Designing a nanobody against a Bradyrhizobium DUF2934 protein

The starting design is a 126-residue nanobody (VHH) that lies across two helices and the C-terminal tail of its target, a DUF2934 domain-containing protein from Bradyrhizobium. All structures and binding effects here are computed, not measured, and may be mistaken.

Target sequence: MQSAFIDHLSGLRRLEHQLRLARRAAALITDQATAKRLEEFAGEISLRVCRLKLESLEHETRRRAYELWERAARPHGRDAEFWLRAEREVVDQAKLGSCGG

Starting design: QVQLQESGGGLVQAGGSLRLSCAASGGTSSIKSMAWFRQAPGKAREFAAGIRLTGGITDYEDSVKGRFTISRDNAKNTMYLQMNSLKPEDTAVYYCAASPIGLIRYIGNENLKDYWGKGTQVTVSS

Backbone model:
Amino acid sequence: MQSAFIDHLSGLRRLEHQLRLARRAAALITDQATAKRLEEFAGEISLRVCRLKLESLEHETRRRAYELWERAARPHGRDAEFWLRAEREVVDQAKLGSCGG
Amino acid sequence: QVQLQESGGGLVQAGGSLRLSCAASGGTSSIKSMAWFRQAPGKAREFAAGIRLTGGITDYEDSVKGRFTISRDNAKNTMYLQMNSLKPEDTAVYYCAASPIGLIRYIGNENLKDYWGKGTQVTVSS
């Protein structure tokens, strides 16, 4: 569980690095058509980064809901309660970069 | 892409009821959660109620809990907000929102491109 989450974060960091490189290259290119294609490519990477960040929040929420449920001695019929508690914790604590900007 | 249309707003006396509708169209298969937000005059827009489409989990802002009920008709791609025991402080423009993630409280976050309706006015007179 922790190892899979660390691998997910590594993939995210690789894409963020690629995004920084693509943006830097676009800023250095003097040919406007080429620079625009690089900016479009960077935009595509940015969307993938955003999607991975959103998937990370959903995975963390599921993991946290399971932890809360286990600590409560695995009660039946309270799934919504544990999900909502986990969601609020994860969303309140999340630090995300911009997904669209 | 996804388009949201609210209806059902209007003028009602305190203690009365209204039912808001939000019809979704376009690429609606990508929607995983929906919510109602409201914005009172001179105030920031705030969460009122939300629903996670998988499992039907609902959440409410404390000031509306017990009075408002959110629901959805999957066949019609329409979300509803039943508002009972209305108070003058419920007066606001009510907005429908839809999100591609299943986290109700993340709807409206600046890092997310959610879909929003144009809003419907609800006015509760004393």
């Amino acid at each position: 569980m922790q190892s899979a989450f660390i691998d997910h974060l590594s993939g995210l960091r690789r894409l963020e690095h690629q995004l920084r490189l693509a943006r830097r290259a676009a800023a250095l290119i003097t040919d406007q058509a080429t620079a625009k294609r690089l900016e479009e490519f960077a935009g595509e990477i940015s969307l993938r980064v955003c999607r991975l960040k959103l998937e990370s929040l959903e995975h963390e929420t599921r993991r946290r809901a399971y932890e809360l449920w286990e600590r409560a001695a695995r009660p039946h019929g309270r799934d919504a309660e544990f999900w909502l508690r986990a969601e609020r914790e994860v969303v309140d604590q999340a630090k995300l970069g911009s997904c669209g900007g | 892409q996804v388009q949201l249309q609210e209806s059902g707003g209007g003028l009602v006396q305190a203690g009365g009821s209204l039912r808001l509708s939000c019809a979704a169209s376009g690429g609606t298969s990508s929607i995983k959660s929906m919510a109602w937000f409201r914005q009172a005059p001179g105030k920031a827009r705030e969460f009122a109620a939300g629903i996670r489409l998988t499992g039907g989990i609902t959440d409410y802002e404390d000031s509306v809990k017990g009075r408002f009920t959110i629901s959805r008709d999957n066949a019609k791609n329409t979300m509803y907000l039943q508002m009972n025991s209305l108070k003058p402080e419920d007066t606001a423009v009510y907005y429908c929102a839809a999100s591609p993630i299943g986290l109700i409280r993340y709807i409206g976050n600046e890092n997310l491109k959610d879909y929003w309706g144009k809003g419907t006015q609800v006015t509760v007179s004393s």

Numbering runs sequentially along each chain and follows no antibody scheme. The binder's CDR3 supplies most of the interface: Ile101 to Tyr106, Asn111 and Leu112 cover a surface that includes the target's Leu54, Leu57, Glu58, Glu87, Val91 and Leu96. In CDR2, Arg52, Ile57 and Asp59 meet the helix bearing the target's Ala80, Trp83, Leu84 and Arg88. Each variant makes one change to the baseline, the best design up to that point.

Variant 1. Y106F removes the hydroxyl from a CDR3 tyrosine that rests on the target's Leu54, Leu57, Val91 and Leu96. Predicted affinity shows no real departure from the baseline, which stays. Phe106 keeps the target's Leu54 and Leu96 but trades the others for Cys99 and Gly100, suggesting that the hydroxyl is dispensable here.

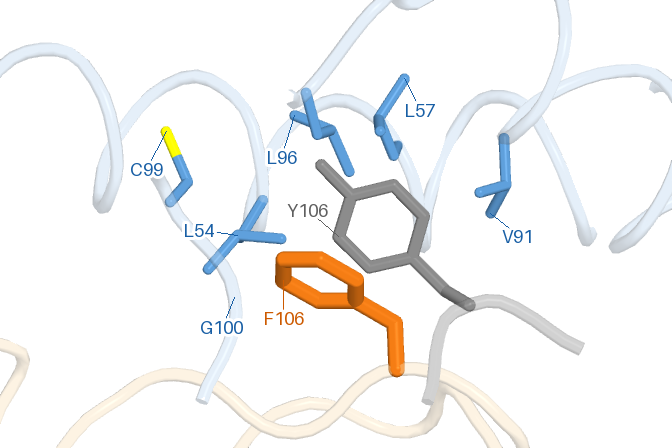
Y106F, with the old side chain gray and the new one orange, near the target's Leu54, Leu57, Val91 and Leu96 in blue. In every panel, a dashed line is a polar contact in that particular model; only those that persist from model to model count as bonds in the text.

Variant 2. I57L moves the branch point of a CDR2 side chain that lies against the target's Ala80, Trp83 and Leu84. Modelled binding decreases, and the change is dropped. Leucine touches the same residues, so the contacts do not explain the loss; isoleucine's shape may simply fit better.

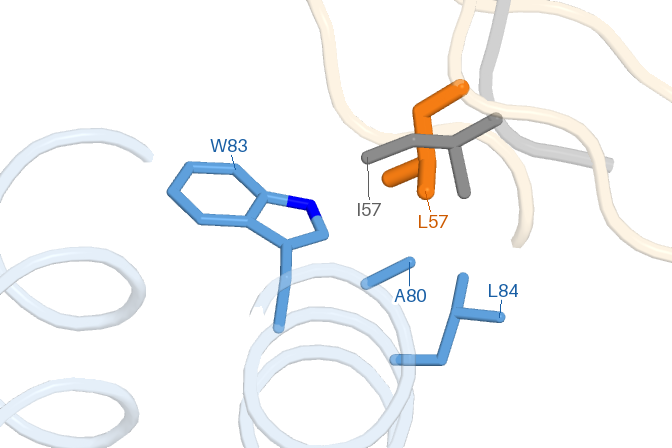
I57L beside the target's Ala80, Trp83 and Leu84.

Variant 3. I104V shortens a CDR3 residue whose backbone hydrogen-bonds to the target's Glu87. This should make binding tighter, and the variant becomes the baseline. Val104 keeps the hydrogen bond and also packs against the target's Leu84. The smaller side chain probably settles more easily against the helix.

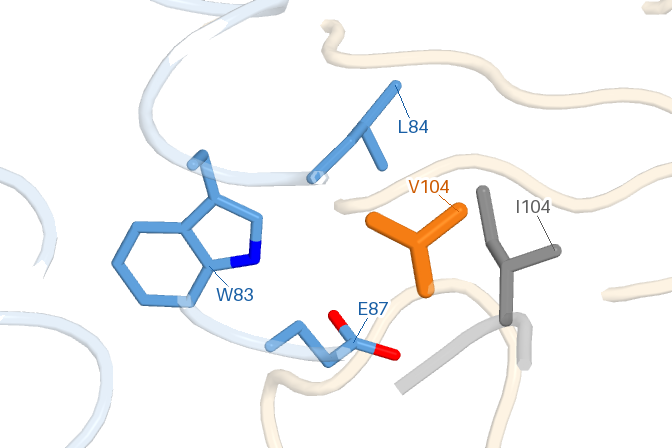
I104V beside the target's Trp83, Leu84 and Glu87.

Variant 4. G102F places an aromatic ring on a CDR3 glycine that makes a backbone hydrogen bond to the target's Glu58. It is predicted to reduce affinity sharply and is discarded. Phe102 presses on the target's Glu58 and Trp83, but the hydrogen bond goes, as does a salt bridge from the binder's Arg52 to Glu58. The ring likely crowds a close approach between the chains.

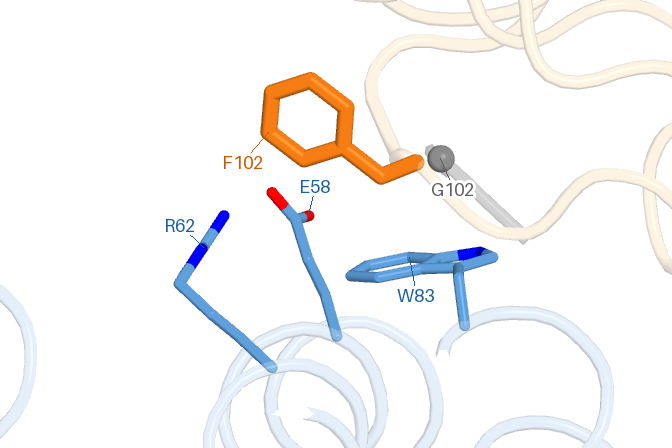
G102F beside the target's Glu58, Arg62 and Trp83.

Variant 5. Consider G102K, which puts a flexible, positive side chain at the same spot beside the target's Glu58. Computed affinity is lowered, so glycine stays. The backbone bond survives, but Lys102 approaches the like-charged target Arg62, and the binder's Lys32 and Arg52 lose their salt bridges to Glu58. With both ring and lysine faring worse, there seems to be little room for a side chain.

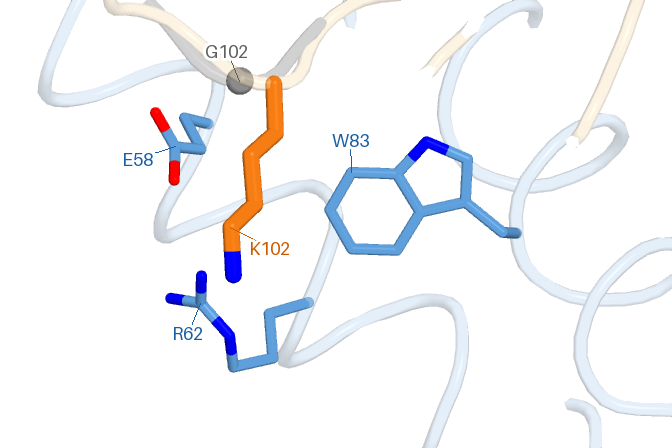
G102K beside the target's Glu58, Arg62 and Trp83.

Variant 6. R52Y replaces a CDR2 arginine that pairs with the target's Glu58, leans on Trp83 and lies near the positive Arg62. The prediction is a steep decline from the baseline, and the change is rejected. The model cannot place this binder reliably, leaving no contacts to interpret. A rigid, uncharged ring may be a poor match for this site.

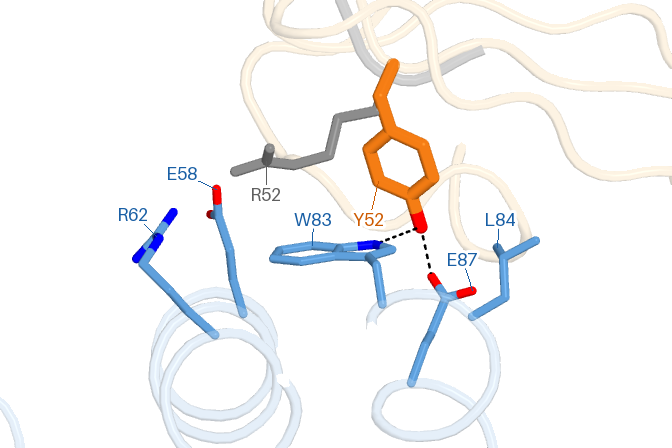
R52Y beside the target's Glu58, Arg62 and Trp83.

Variant 7. L103I swaps in an isomer of the CDR3 leucine that sits against the target's Glu58 and Glu87. Modelled binding shows a large decrease, and leucine is retained. Ile103 keeps those neighbours and adds the target's Leu57, but the binder shifts. Its Val104 leaves the target's Leu84, its Arg52 loses the bridge to Glu58, and its Asp59 nears the like-charged Glu87. Branching next to the backbone may disturb how the loop seats.

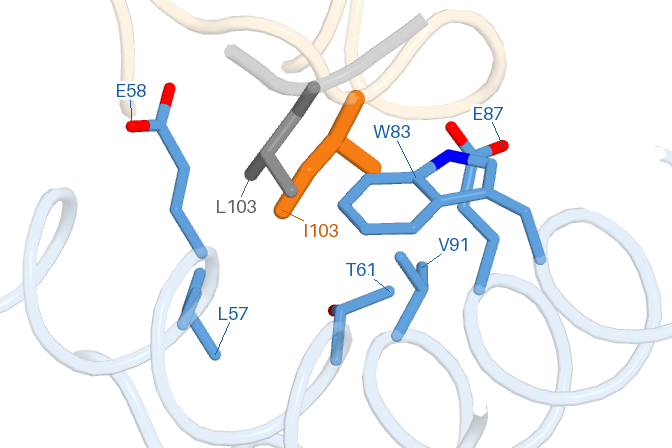
L103I among the target's Leu57, Glu58, Thr61 and Glu87.

Variant 8. I57N puts a polar amide on the patch formed by the target's Ala80, Trp83 and Leu84. The change should weaken binding and is not kept. Asn57 touches only the target's Trp83, probably because a small polar group covers a greasy surface poorly.

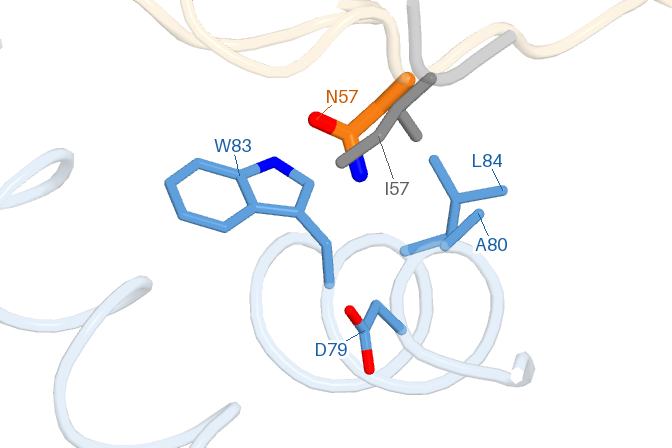
I57N near the target's Asp79, Ala80, Trp83 and Leu84.

Variant 9. I107T makes a CDR3 residue with no lasting target contact smaller and more polar. It is predicted to preserve affinity, and the baseline stands. Thr107 also stays clear of the target, which likely explains the tolerance. A new hydrogen bond from the binder's Asn109 to the backbone of the target's Cys99 brings no evident benefit.

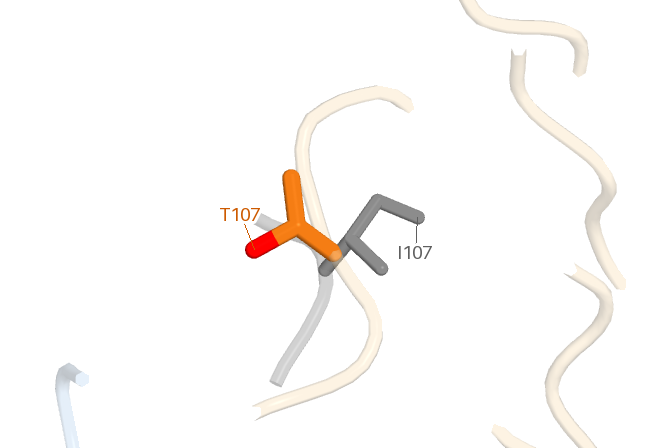
I107T, with no target residue close enough to be drawn.

Variant 10. Take N111L, which makes a CDR3 residue hydrophobic where it only grazes the target's Leu47. Computed affinity is neither raised nor lowered, so asparagine stays. Leu111 packs against the target's Leu47, Leu54 and Cys99 and makes a backbone hydrogen bond to Arg51. However, the binder's Gly102 and Leu103 lose hold of the target's Glu58, so gains and losses may cancel.

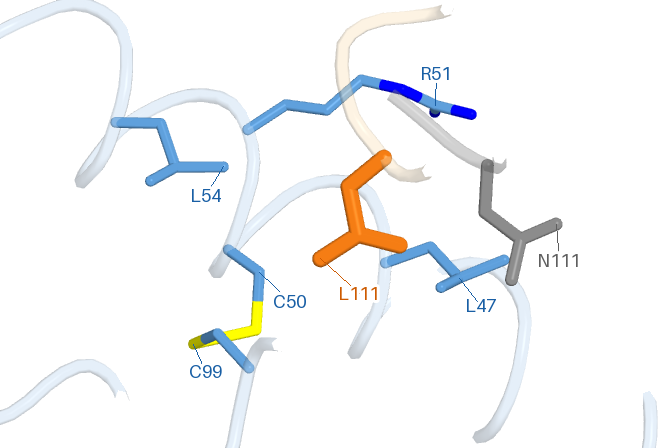
N111L among the target's Leu47, Arg51, Leu54 and Cys99.

Variant 11. L112E introduces a negative charge where a CDR3 leucine lies on the target's Cys50 and Leu54. Predicted affinity stays level with the baseline, and the change is set aside. Glu112 gives up that packing for a salt bridge to the target's Arg51. The binder's Ile101 and Tyr106 reach the target's Leu57, while Gly102 and Leu103 let go of Glu58. The exchange appears roughly even.

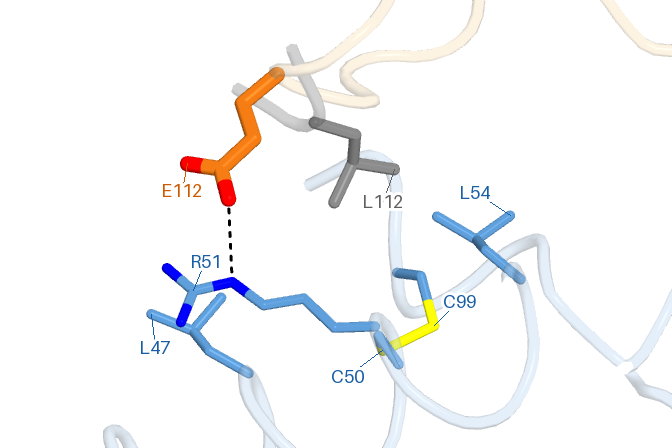
L112E near the target's Cys50, Arg51 and Leu54.

Variant 12. I107K puts a positive charge at the binder position where isoleucine has no steady partner. The modelled change in binding is negligible, and isoleucine remains. Lys107 finds no partner either, consistent with a side chain outside the interface.

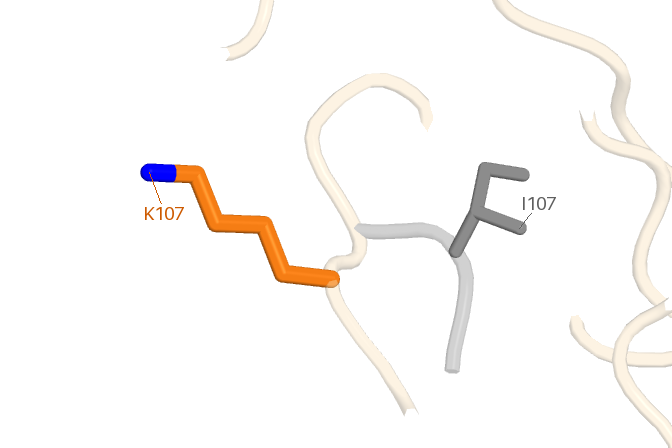
I107K, with no target residue near enough to appear.

Variant 13. L103K brings a positive charge to the leucine position flanked by the target's Glu58 and Glu87. It should make binding much weaker and is discarded. No dependable binding arrangement emerges. Although the nearby acids might seem to invite lysine, the site probably needs leucine's nonpolar shape.

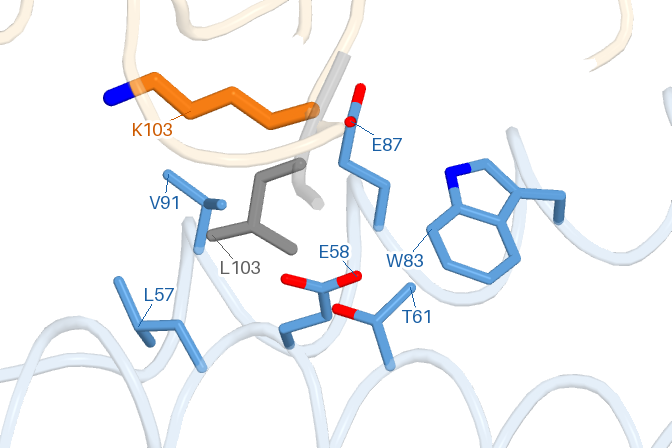
L103K among the target's Leu57, Glu58, Glu87 and Val91.

Variant 14. I57M offers a longer, unbranched side chain in place of the isoleucine on the target's Ala80, Trp83 and Leu84. It is predicted to reduce affinity, so isoleucine stays. Met57 loses the target's Leu84, though the binder's Leu112 picks up Arg51. Together with the leucine and asparagine variants, this suggests that the patch selects for shape as well as hydrophobicity.

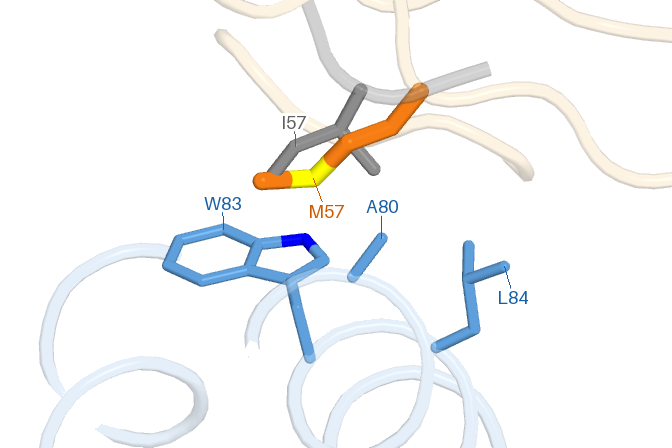
I57M beside the target's Ala80, Trp83 and Leu84.

Variant 15. Consider L112W, a much larger side chain for the leucine touching the target's Cys50 and Leu54. Computed affinity is about the same, and the baseline holds. Trp112 lies against the target's Arg51 and Leu54. The site seems open enough to accept bulk without rewarding it.

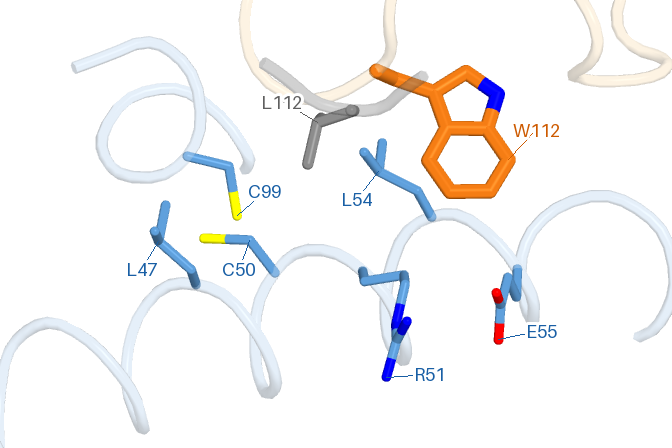
L112W near the target's Cys50, Arg51 and Leu54.

Variant 16. R52K keeps the positive charge of the arginine next to the target's Glu58, Arg62 and Trp83. The prediction shows no clear departure from the baseline, so arginine remains. Lys52 still packs on the target's Trp83, but neither pairs with Glu58 nor approaches Arg62. The salt bridge therefore looks optional; what arginine and lysine share, and tyrosine lacks, is a flexible, positive chain.

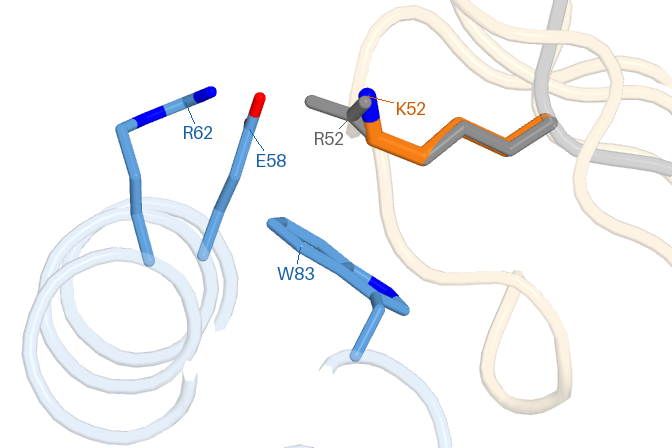
R52K beside the target's Glu58, Arg62 and Trp83.

Variant 17. L112M substitutes a more flexible hydrophobic chain for the leucine on the target's Cys50 and Leu54. Modelled binding is essentially unchanged, and the variant is not adopted. Met112 keeps both and adds the target's Arg51, while the binder's Ile101 leaves Glu55 and its Gly102 and Leu103 leave Glu58. As with glutamate and tryptophan, this position appears permissive.

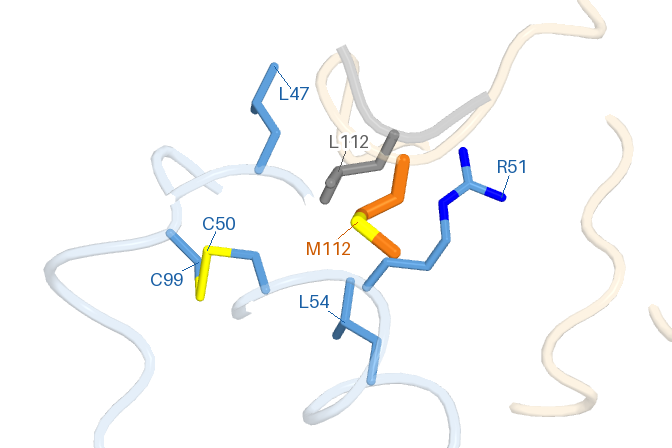
L112M near the target's Cys50, Arg51 and Leu54.

Variant 18. L103F enlarges the leucine between the target's Glu58 and Glu87 to an aromatic ring. This should weaken binding greatly, and leucine stays. Phe103 contacts the target's Leu57, Thr61, Glu87 and Val91 but leaves Glu58, which also loses its hydrogen bond to the binder's Gly102. Given the isoleucine and lysine results, a close steric fit probably matters more than wider contact.

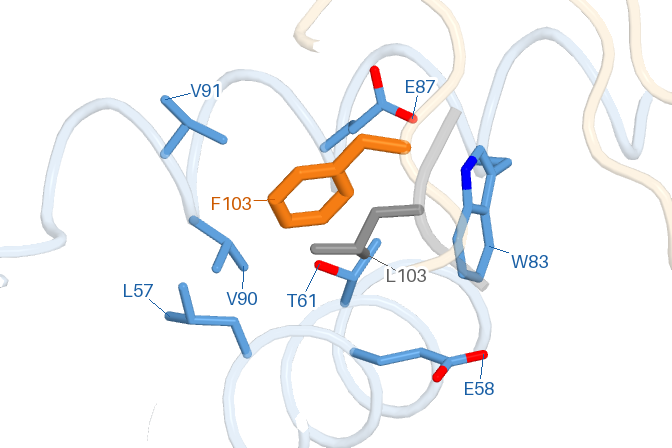
L103F among the target's Leu57, Glu58, Thr61, Glu87 and Val91.

Variant 19. K113M removes the charge from a CDR3 residue that has no consistent target contact. It is predicted to enhance affinity and becomes the baseline. Met113 only brushes the target's Arg51. Elsewhere, the binder's Leu103 gains the target's Leu54, and its Arg105 gains Val91 and a salt bridge to Asp92. The binder's Arg52 bridge to Glu58 is lost, as is packing by Asp59 and Ile101 on the target's Leu84 and Glu55, respectively. The benefit is probably indirect, perhaps from less repulsion near Arg51 or a reseated loop.

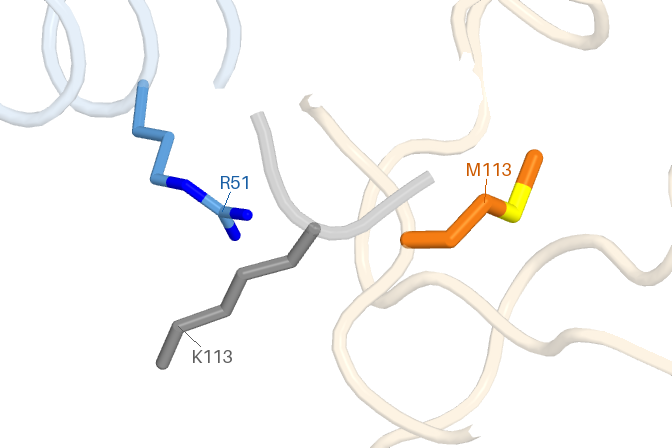
K113M near the target's Arg51.

The best design overall carries I104V and K113M. Its predicted binding is far better than that of the starting design, and its modelled interface has moderate confidence.

Final design: QVQLQESGGGLVQAGGSLRLSCAASGGTSSIKSMAWFRQAPGKAREFAAGIRLTGGITDYEDSVKGRFTISRDNAKNTMYLQMNSLKPEDTAVYYCAASPIGLVRYIGNENLMDYWGKGTQVTVSS

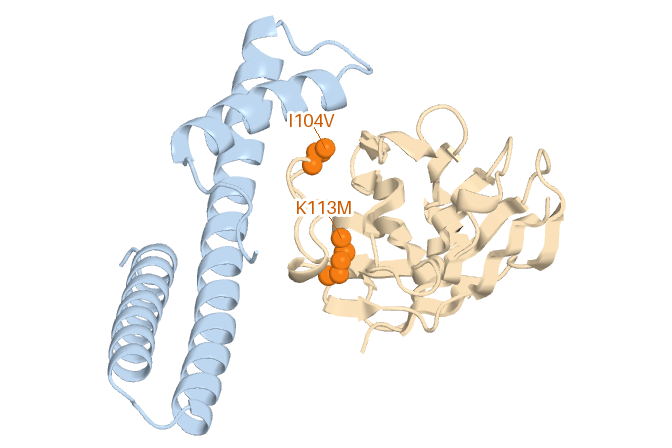
The final complex, with the target pale blue, the binder pale orange and the side chains that differ from the start as orange spheres.

The predictions favor a binder that fits closely across the target's two helices. In CDR3, that means glycine at 102 beside the target's Glu58, leucine at 103 against Leu54, Leu57, Glu58, Glu87 and Val91, and the compact valine at 104 on Leu84. The backbones of binder residues 104 and 105 hydrogen-bond to the target's Glu87. In CDR2, they favor isoleucine at 57 on the target's Ala80, Trp83 and Leu84, and arginine or lysine at 52 against Trp83.

Around this core, the final model pairs the binder's Lys32, Arg105 and Asp114 with the target's Glu58, Asp92 and Arg51, respectively, although no variant alters those binder residues. Methionine is favored over lysine at binder position 113. Either tyrosine or phenylalanine serves at 106, and positions 107, 111 and 112 accept the substitutions tried without predicted gain. The predictions argue against a bulky or charged side chain at binder position 102, tyrosine at 52, and replacing Ile57 or Leu103, even with their closest isomers.